Biochemist: The target is probable chorismate pyruvate-lyase, and the binder is a minibinder.
Target sequence: MSFVFPALNYPVVTHAGEADWHFPTAAEQWPAVVGDWLLDPHSLTAKLKHHSQHFAVQVLGQREAPLLGNETRWLGEIAGGVVREVILWCDHEPWVFARSVFPLQALAAAKLKLEALGDKPLGEHLFNQPDLRRSAVEVSQFAADSKVGRLHQQLGYAAQTLWGRRSCFHAAEQQLLVAEVFIGASPLAKHYRETHHV
Starting binder sequence, our first template: MLSKEELRKKNKKIAKEILEKVEKGEKLSEEEKERGMEAIIWLLENIKANKKLIKYVKEQYKIIFDHKEQLIKLIKSVLEKN

In silico complex, binder last:
Amino acid sequence: MSFVFPALNYPVVTHAGEADWHFPTAAEQWPAVVGDWLLDPHSLTAKLKHHSQHFAVQVLGQREAPLLGNETRWLGEIAGGVVREVILWCDHEPWVFARSVFPLQALAAAKLKLEALGDKPLGEHLFNQPDLRRSAVEVSQFAADSKVGRLHQQLGYAAQTLWGRRSCFHAAEQQLLVAEVFIGASPLAKHYRETHHV
Amino acid sequence: MLSKEELRKKNKKIAKEILEKVEKGEKLSEEEKERGMEAIIWLLENIKANKKLIKYVKEQYKIIFDHKEQLIKLIKSVLEKN
């Protein structure tokens, strides 16, 4: 029997503040499980596929939208942005919420073929580009009342602080900003549920 | 052959020199970036920092060194722990 994605109330409305994206330092403790998932600069999609027998992408939406304030630092002032948001599912459990942001002209970049992406993982698609370059990985926490924190709860998981990572990719003369937040049954989200009580 | 303590002092001195230049707004040469990266890596290894953090710095130092405020935070974090 095929897996069916659960119904969700999306988009999620929140008044939580914006994420504080920053480069990791030695000031923070990086336990092995956190470092293994959060600080690994390689393709997350490839890693998720390696850790699962069934991998699926749930497209929550892909639409024109305003950029968040912390996204204009990388993408600058642009005429308009496309926001793609997905959940990455591993063995029928939700592991990652991903938000990708790119300028409208990236849709016209024929080499990227973003209009035909559908339910294919964007990260895997990007890593197949021969001219791919990537910025340094940034990290951020997300409050339980954030957009992704509330989505995590809709999926049936207790409220918690979540962690994500973000990079700016360059391919085919376009910039794409990709954020990946570890949610649900992911090892990183599970680690923080088990080690943080108050 | 330098002792571990002598190496610690040497690498801290290099990190402090890089920090001072960056705080003054001076541009770093490619040689200075590599020297700084090597010193930071040594200091991270000395405190047994997470291997993925060490790999992150080693692979991405050129980008990190182009972001002044973030580089300052990284250098200060390793100096404070050594």
The structures here are computed, and so is every verdict on whether a change strengthens, weakens or preserves binding; none of it is measured. The first variant carries a single mutation on the binder's helix 2, leucine 44 to isoleucine. How does it fare?

Structural biologist: It is far less likely to bind than the template, by the model, so leucine stays. In the template, Leu44 only grazes the target's Ala26. With isoleucine, the model no longer settles on a dependable placement for the binder. The two side chains are equally greasy and the same size, differing only in where they branch. So slight a contact doesn't explain so large a predicted loss.

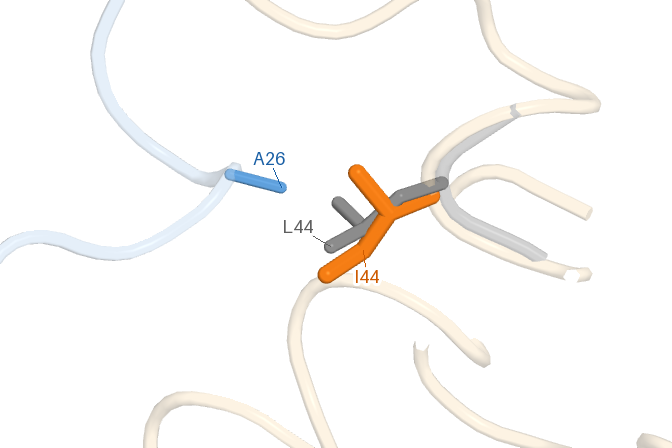
Leucine 44 to isoleucine in close-up on the earlier design's pose, with the old side chain in gray, the new one in orange and the target's Ala26 in blue. Only one of the repeated predictions is pictured each time, with dashes for its possible hydrogen bonds; some don't hold up in repeat predictions, and the text doesn't count them.

Biochemist: Now helix 4 of the binder. Ser77 uses its side chain to hydrogen-bond to the backbone of the target's Ala26, and it also touches Ala26 and Ala27. The mutation is serine 77 to lysine.

Structural biologist: Predicted affinity decreases sharply, and the template is unchanged. The modelled complex loses its definition, so there are no trustworthy new contacts to read. Serine is small and polar, which lets it sit against two alanines while bonding to the backbone. A likely reason for the loss is that lysine is too long and too charged to take over that role.

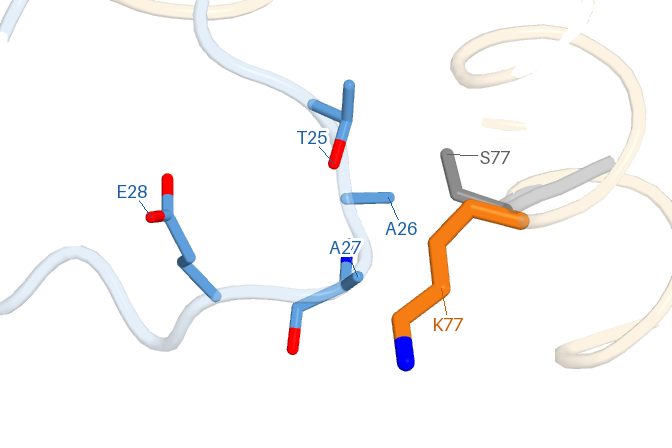
Serine 77 to lysine, modelled on the earlier pose beside the target's Thr25, Ala26, Ala27 and Glu28.

Biochemist: On helix 3, Tyr56 lies against the target's Pro24, Ala136 and Val137, and its side chain hydrogen-bonds to the backbone of Val137. What does tyrosine 56 to histidine do?

Structural biologist: It ranks much lower than the template, so Tyr56 is kept. Histidine is also aromatic and can also form hydrogen bonds, yet the model can't place this variant with any confidence. My inference is that the smaller, more polar ring is a poor stand-in for tyrosine, which combines a broad nonpolar face with a polar tip.

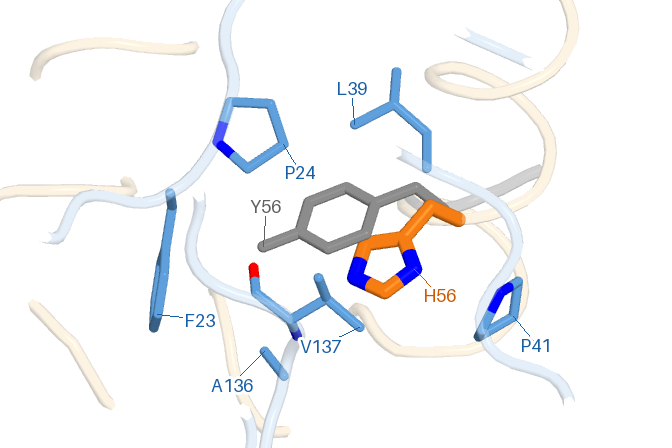
Tyrosine 56 to histidine on the earlier pose, with the target's Phe23, Pro24, Leu39, Pro41, Ala136 and Val137.

Biochemist: Close by on helix 3, Leu53 rests on the target's Pro24 and Thr25. The next variant trims it: leucine 53 to alanine.

Structural biologist: This is computed to be unfavorable, a plain loss though not among the most severe, and leucine remains. Again the binder's position becomes uncertain. Alanine is just as nonpolar but much smaller, so the probable cost is the greasy surface that covered Pro24 and Thr25.

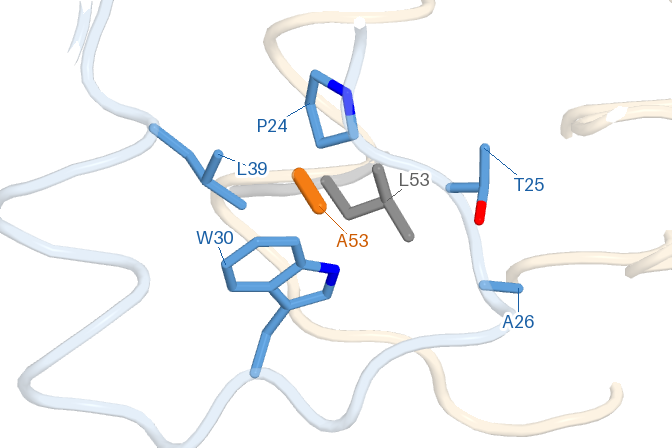
Leucine 53 to alanine on the earlier pose, with the target's Pro24, Thr25, Ala26, Trp30 and Leu39.

Biochemist: Glu59, also on helix 3, just reaches the target's Pro41. The mutation is glutamate 59 to arginine, which reverses the charge.

Structural biologist: The model gives a large predicted loss, and the template keeps glutamate. No reliable pose comes out for the arginine variant. Since Glu59 has so little contact with the target, the interface itself doesn't say why. The change in charge and the longer side chain are both candidates, and nothing here separates them.

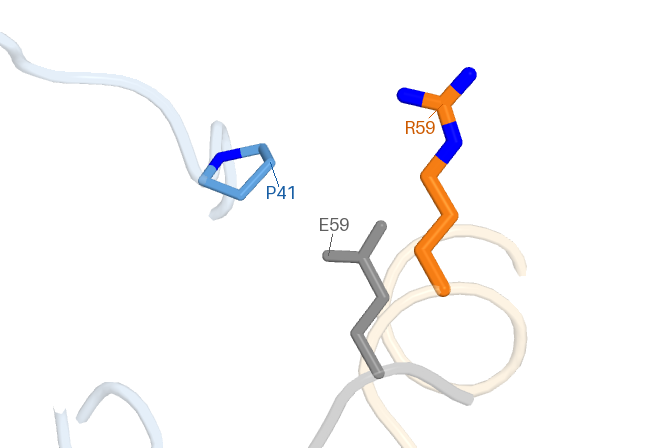
Glutamate 59 to arginine in close-up, with the target's Pro41.

Biochemist: Back on helix 4, Leu74 packs against the target's Thr25. Here the mutation is leucine 74 to glutamate.

Structural biologist: It is much less likely to bind, by the model, and isn't carried forward. The predicted complex falls apart into uncertainty. Leucine offers a nonpolar surface at this spot, whereas glutamate brings a negative charge that prefers water. Burying that charge without a partner is the likely penalty.

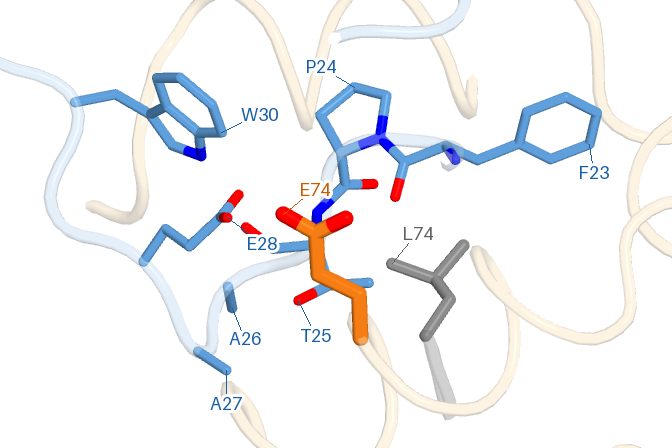
Leucine 74 to glutamate on the earlier pose, with the target's Phe23, Pro24, Thr25, Ala26, Ala27, Glu28 and Trp30.

Biochemist: Gln60 on helix 3 touches the target's Ala136, and its side chain hydrogen-bonds to the backbone of Val137. Consider glutamine 60 to phenylalanine.

Structural biologist: This variant ranks higher than the template and replaces it, so Phe60 is carried forward. The hydrogen bond to Val137 disappears, while the new ring covers both Ser135 and Ala136. The model evidently tolerates losing that bond. The wider nonpolar contact may help, but that is only a tentative reading.

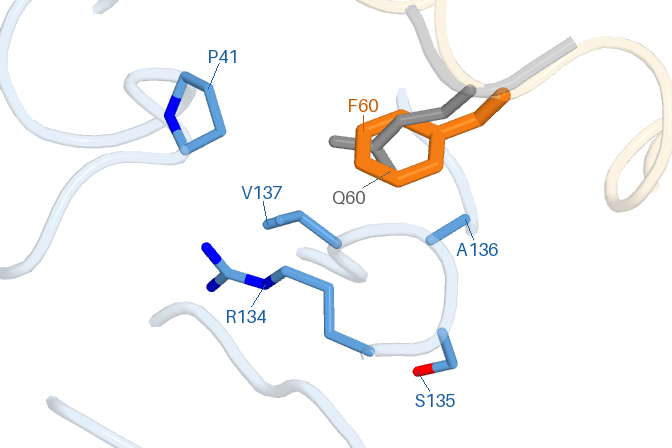
Glutamine 60 to phenylalanine, with the target's Pro41, Arg134, Ser135, Ala136 and Val137.

Biochemist: Staying at that position, the next mutation is phenylalanine 60 to asparagine, which swaps the ring for a short polar side chain.

Structural biologist: A predicted gain again, and Asn60 enters the template in place of Phe60. On paper the contacts shrink: Asn60 keeps Ala136 but gives up Ser135, and elsewhere the binder's His67 loses its packing on the target's Trp74. So the contact list doesn't account for the improvement. It also weakens the idea that position 60 simply wants more greasy surface.

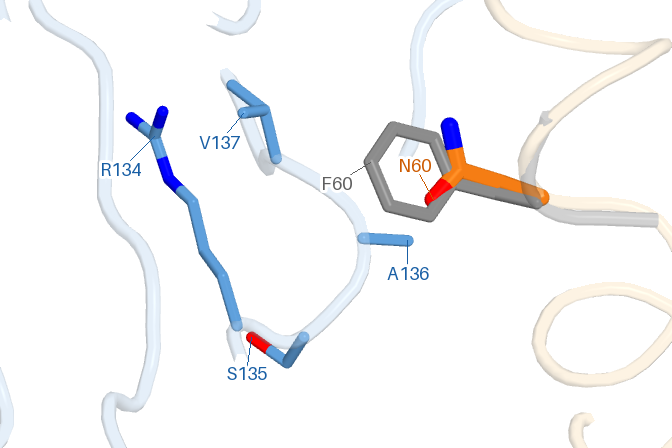
Phenylalanine 60 to asparagine, with the target's Arg134, Ser135, Ala136 and Val137.

Biochemist: Then what about asparagine 60 to tyrosine, which restores a ring but adds a hydroxyl?

Structural biologist: Predicted affinity decreases, and Asn60 stays. Tyr60 does regain contact with both Ser135 and Ala136, and the binder's Lys81 now packs on the target's Ala26. More contact, then, but a lower rank. With phenylalanine and tyrosine both placed below asparagine, the model seems to favor a small polar residue over a large ring here.

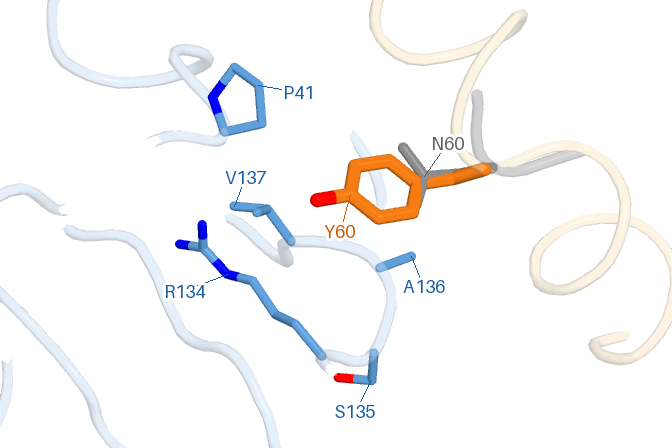
Asparagine 60 to tyrosine, with the target's Pro41, Arg134, Ser135, Ala136 and Val137.

Biochemist: Lys81 sits toward the end of helix 4 and only brushes the target's Ala26 in the current template. The mutation is lysine 81 to glutamine.

Structural biologist: It is computed to be unfavorable, so lysine is retained. That is surprising from the contacts alone, because the glutamine side chain gains a hydrogen bond to the backbone of Ala26. One added hydrogen bond doesn't guarantee a better prediction, and the modelled contacts don't show what offsets it.

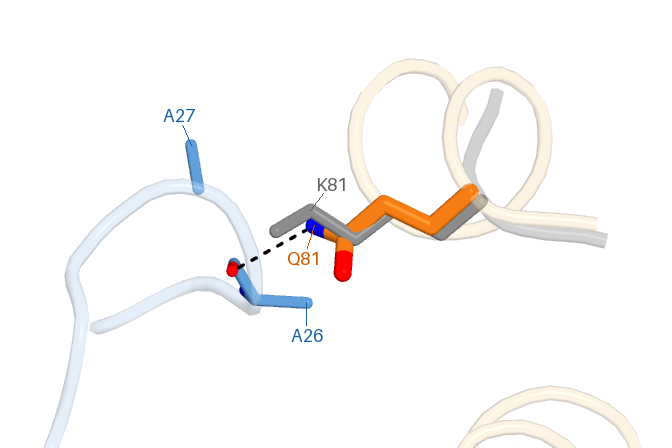
Lysine 81 to glutamine, with the target's Ala26 and Ala27.

Biochemist: The next variant combines two mutations: lysine 52 to serine on helix 3 and glutamine 70 to tyrosine on helix 4. Lys52 packs on the target's Gly35 and Leu39. Gln70 touches His22 and Phe23 and hydrogen-bonds to the backbone of Phe23.

Structural biologist: The pair is more likely to bind than the template, by the model, and both mutations are carried forward. Ser52 still packs on Gly35 and Leu39, and its side chain now hydrogen-bonds to Asp36, at both the backbone and the side chain. Tyr70 spreads over Phe23, Pro24 and Ala136 and hydrogen-bonds to the backbone of Pro24.

The neighbors shift too. Leu44 now packs on Ala26, while Leu53 and Tyr56 both reach Leu39. In exchange, Asn50 and Leu53 lose packing on Trp30, and Tyr56 leaves Pro24. Both new side chains look well matched to their surroundings, but because they arrived together, the gain can't be assigned to either one.

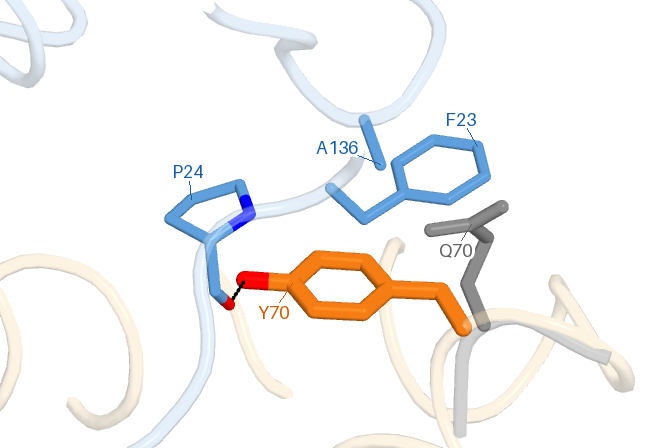
Glutamine 70 to tyrosine, from the variant that also carries lysine 52 to serine, with the old binder laid onto the new pose beside the target's Phe23, Pro24 and Ala136.

Biochemist: Lys81 now packs on the target's Ala26. Let's revisit it with lysine 81 to tyrosine.

Structural biologist: The model sees essentially no difference, so the template keeps lysine. Tyr81 holds on to Ala26 and adds Ala27, but the extra contact brings no predicted benefit. Since an uncharged ring does as well as lysine, a need for positive charge is not a good explanation for the weaker glutamine variant.

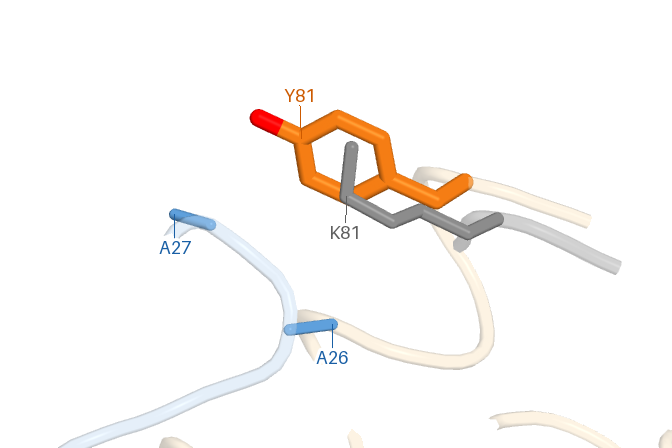
Lysine 81 to tyrosine, with the target's Ala26 and Ala27.

Biochemist: Now a test of the new tyrosine on helix 4: tyrosine 70 to phenylalanine, which removes only the hydroxyl and keeps the ring.

Structural biologist: This one ranks lower, and Tyr70 stays. The hydrogen bond to the backbone of Pro24 is gone, and the ring turns up against His22, Phe23 and Arg73 instead. Tyr56 and Asn60 pick up some contacts, but Leu44 loses Ala26, and Ser52 loses both Gly35 and its bond to the backbone of Asp36. The simplest inference is that the hydroxyl matters, since it is the only thing removed.

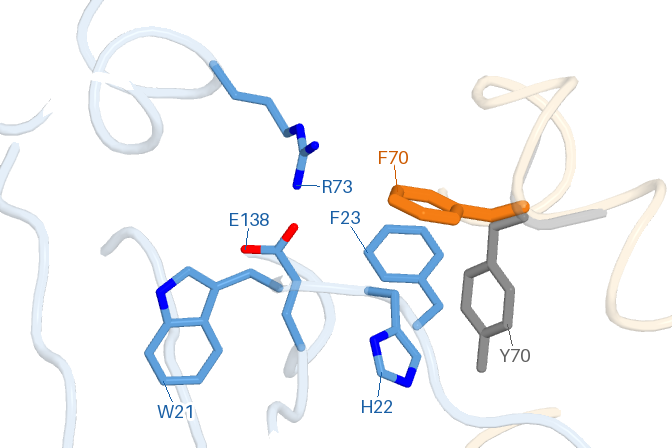
Tyrosine 70 to phenylalanine, with the old binder laid onto the new pose and the target's Trp21, His22, Phe23, Arg73 and Glu138.

Biochemist: Another double variant: tyrosine 56 to serine on helix 3, with lysine 73 to glutamate on helix 4. Tyr56 packs on the target's Leu39 and Val137 and hydrogen-bonds to the Val137 backbone, while Lys73 barely reaches Thr25.

Structural biologist: There is a large predicted loss, and neither mutation is kept. The model can't fix the binder in place. Serine lacks the ring that covers Leu39 and Val137, which is a plausible contributor, and histidine at position 56 also fared badly in the earlier template. Still, the charge reversal at position 73 came along with it, so the blame can't be divided.

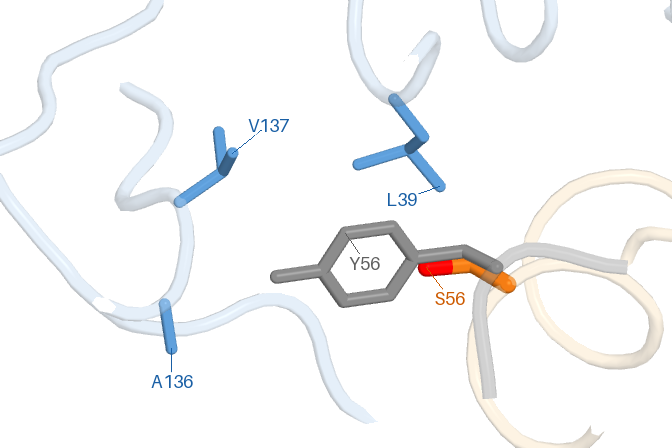
Tyrosine 56 to serine, from the variant that also carries lysine 73 to glutamate, with the target's Leu39, Ala136 and Val137.

Biochemist: Return to Ser77, which still touches the target's Ala26 and hydrogen-bonds to its backbone. The mutation is serine 77 to alanine.

Structural biologist: It is less likely to bind, by the model, so serine remains. Alanine is about the same size but can't make a side-chain hydrogen bond, and it is left with only faint contact with Thr25 and Ala26. Losing that bond is the likely cost, which also fits the poor result with lysine.

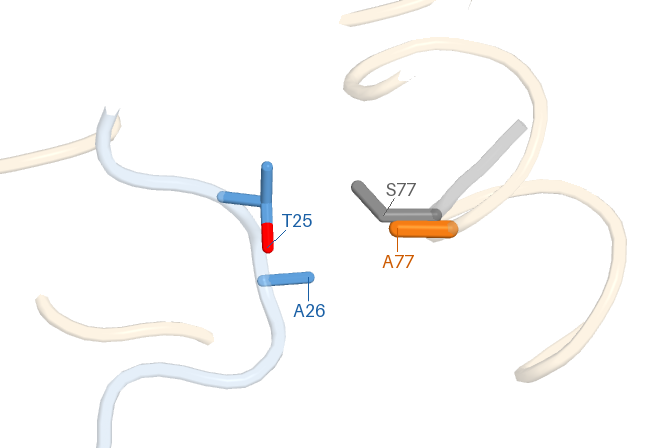
Serine 77 to alanine, with the target's Thr25 and Ala26.

Biochemist: In the loop before helix 4, His67 packs on the target's Phe23. Here the mutation is histidine 67 to aspartate.

Structural biologist: Predicted affinity is practically unchanged, and histidine stays in the template. Asp67 makes only passing contact with Phe23, Trp74 and Ala136, but the binder's Glu69 moves onto Phe23. That substitution of one contact for another may be why the model is indifferent.

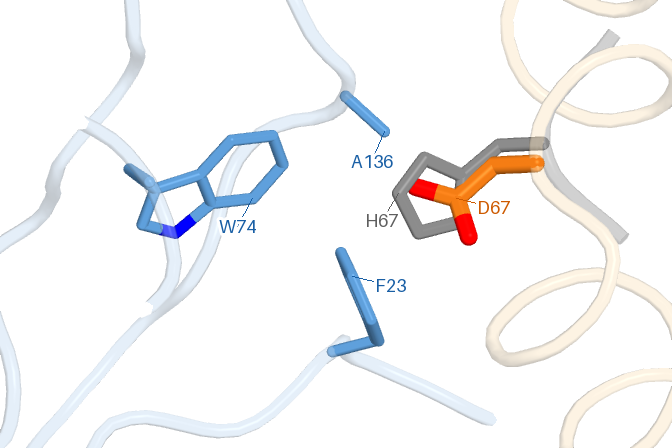
Histidine 67 to aspartate, with the target's Phe23, Trp74 and Ala136.

Biochemist: Leu44 on helix 2 has firmer contact with the target's Ala26 in this template than it had at the start. Consider leucine 44 to valine.

Structural biologist: The result is a predicted loss, and leucine is retained. Valine is also nonpolar but shorter, and it keeps no lasting contact with the target. Reduced reach toward Ala26 is a reasonable inference.

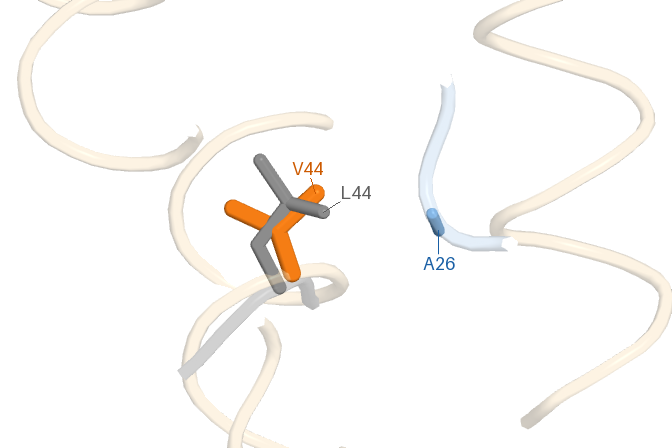
Leucine 44 to valine, with the target's Ala26.

Biochemist: And going larger at the same position, with leucine 44 to tryptophan?

Structural biologist: That is computed to be strongly unfavorable, so Leu44 stays. Trp44 still packs on Ala26, but the binder's Ser77 loses its own packing there. The bulky ring system probably crowds a place that suits a mid-sized side chain.

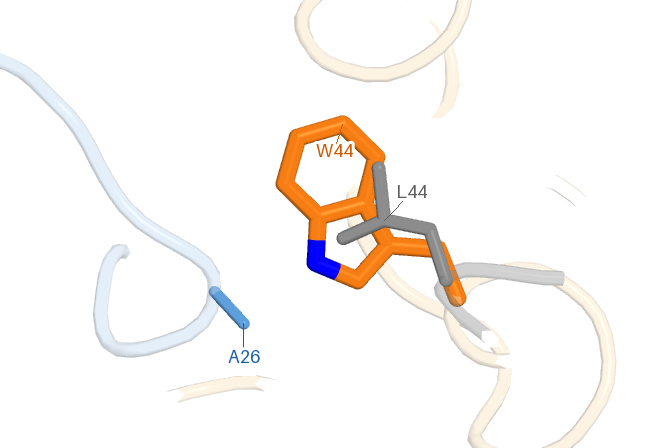
Leucine 44 to tryptophan, with the target's Ala26.

Biochemist: Which design stands as the overall best, and how does it differ from the starting one?

Structural biologist: It is the template that came out of the double mutation at positions 52 and 70. Relative to the start it carries lysine 52 to serine, glutamine 60 to asparagine and glutamine 70 to tyrosine. It ranks far higher than the starting design, and its modelled interface is confident.
Final binder sequence: MLSKEELRKKNKKIAKEILEKVEKGEKLSEEEKERGMEAIIWLLENIKANKSLIKYVKENYKIIFDHKEYLIKLIKSVLEKN

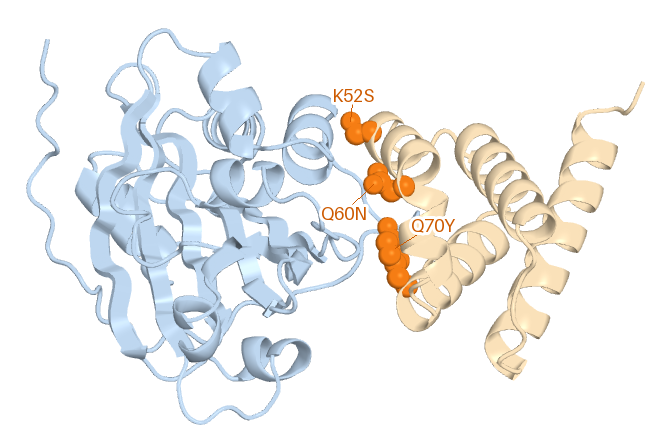
The whole final complex, with the target in pale blue, the binder in pale orange and the side chains that differ from the start shown as orange spheres.

Biochemist: So what does this target want from a binder, going by the predictions?

Structural biologist: They favor a mostly nonpolar surface with a few well-placed polar groups. On the binder, Leu53 and Leu74 cover the target's loop around Pro24 and Thr25, and Leu44 meets Ala26. Keep leucine at all three. Shortening position 53 or putting a negative charge at 74 is predicted to hurt, and at 44 isoleucine, valine and tryptophan all do worse.

Tyrosine is favored at positions 56 and 70, where a ring meets nonpolar target residues and a hydroxyl can reach the backbone, of Val137 and Pro24 respectively. The case is clearest at 70, where removing only the hydroxyl lowers the rank. At 56, histidine does badly alone, while serine was tested only alongside another change.

Position 77 calls for something small that can hydrogen-bond to the backbone of Ala26, and serine does this better than alanine or lysine. Serine at 52 fits beside Asp36, but its separate value is unknown because it arrived with Tyr70.

Asparagine is the best residue tried at 60, although it makes no notable contact of its own in the final model, so its benefit remains unexplained. Positions 67 and 81 are more forgiving: aspartate at 67 and tyrosine at 81 change little, though glutamine at 81 is unfavorable. Glu59 is best left alone, since arginine there is predicted to be very costly.

What to avoid, then, is charge against the nonpolar loop, oversized groups near Ala26, and the loss of hydrogen bonds to the target's backbone without a good replacement. Nor should contacts simply be added up: at positions 60 and 81, variants with more of them gained nothing or ranked lower.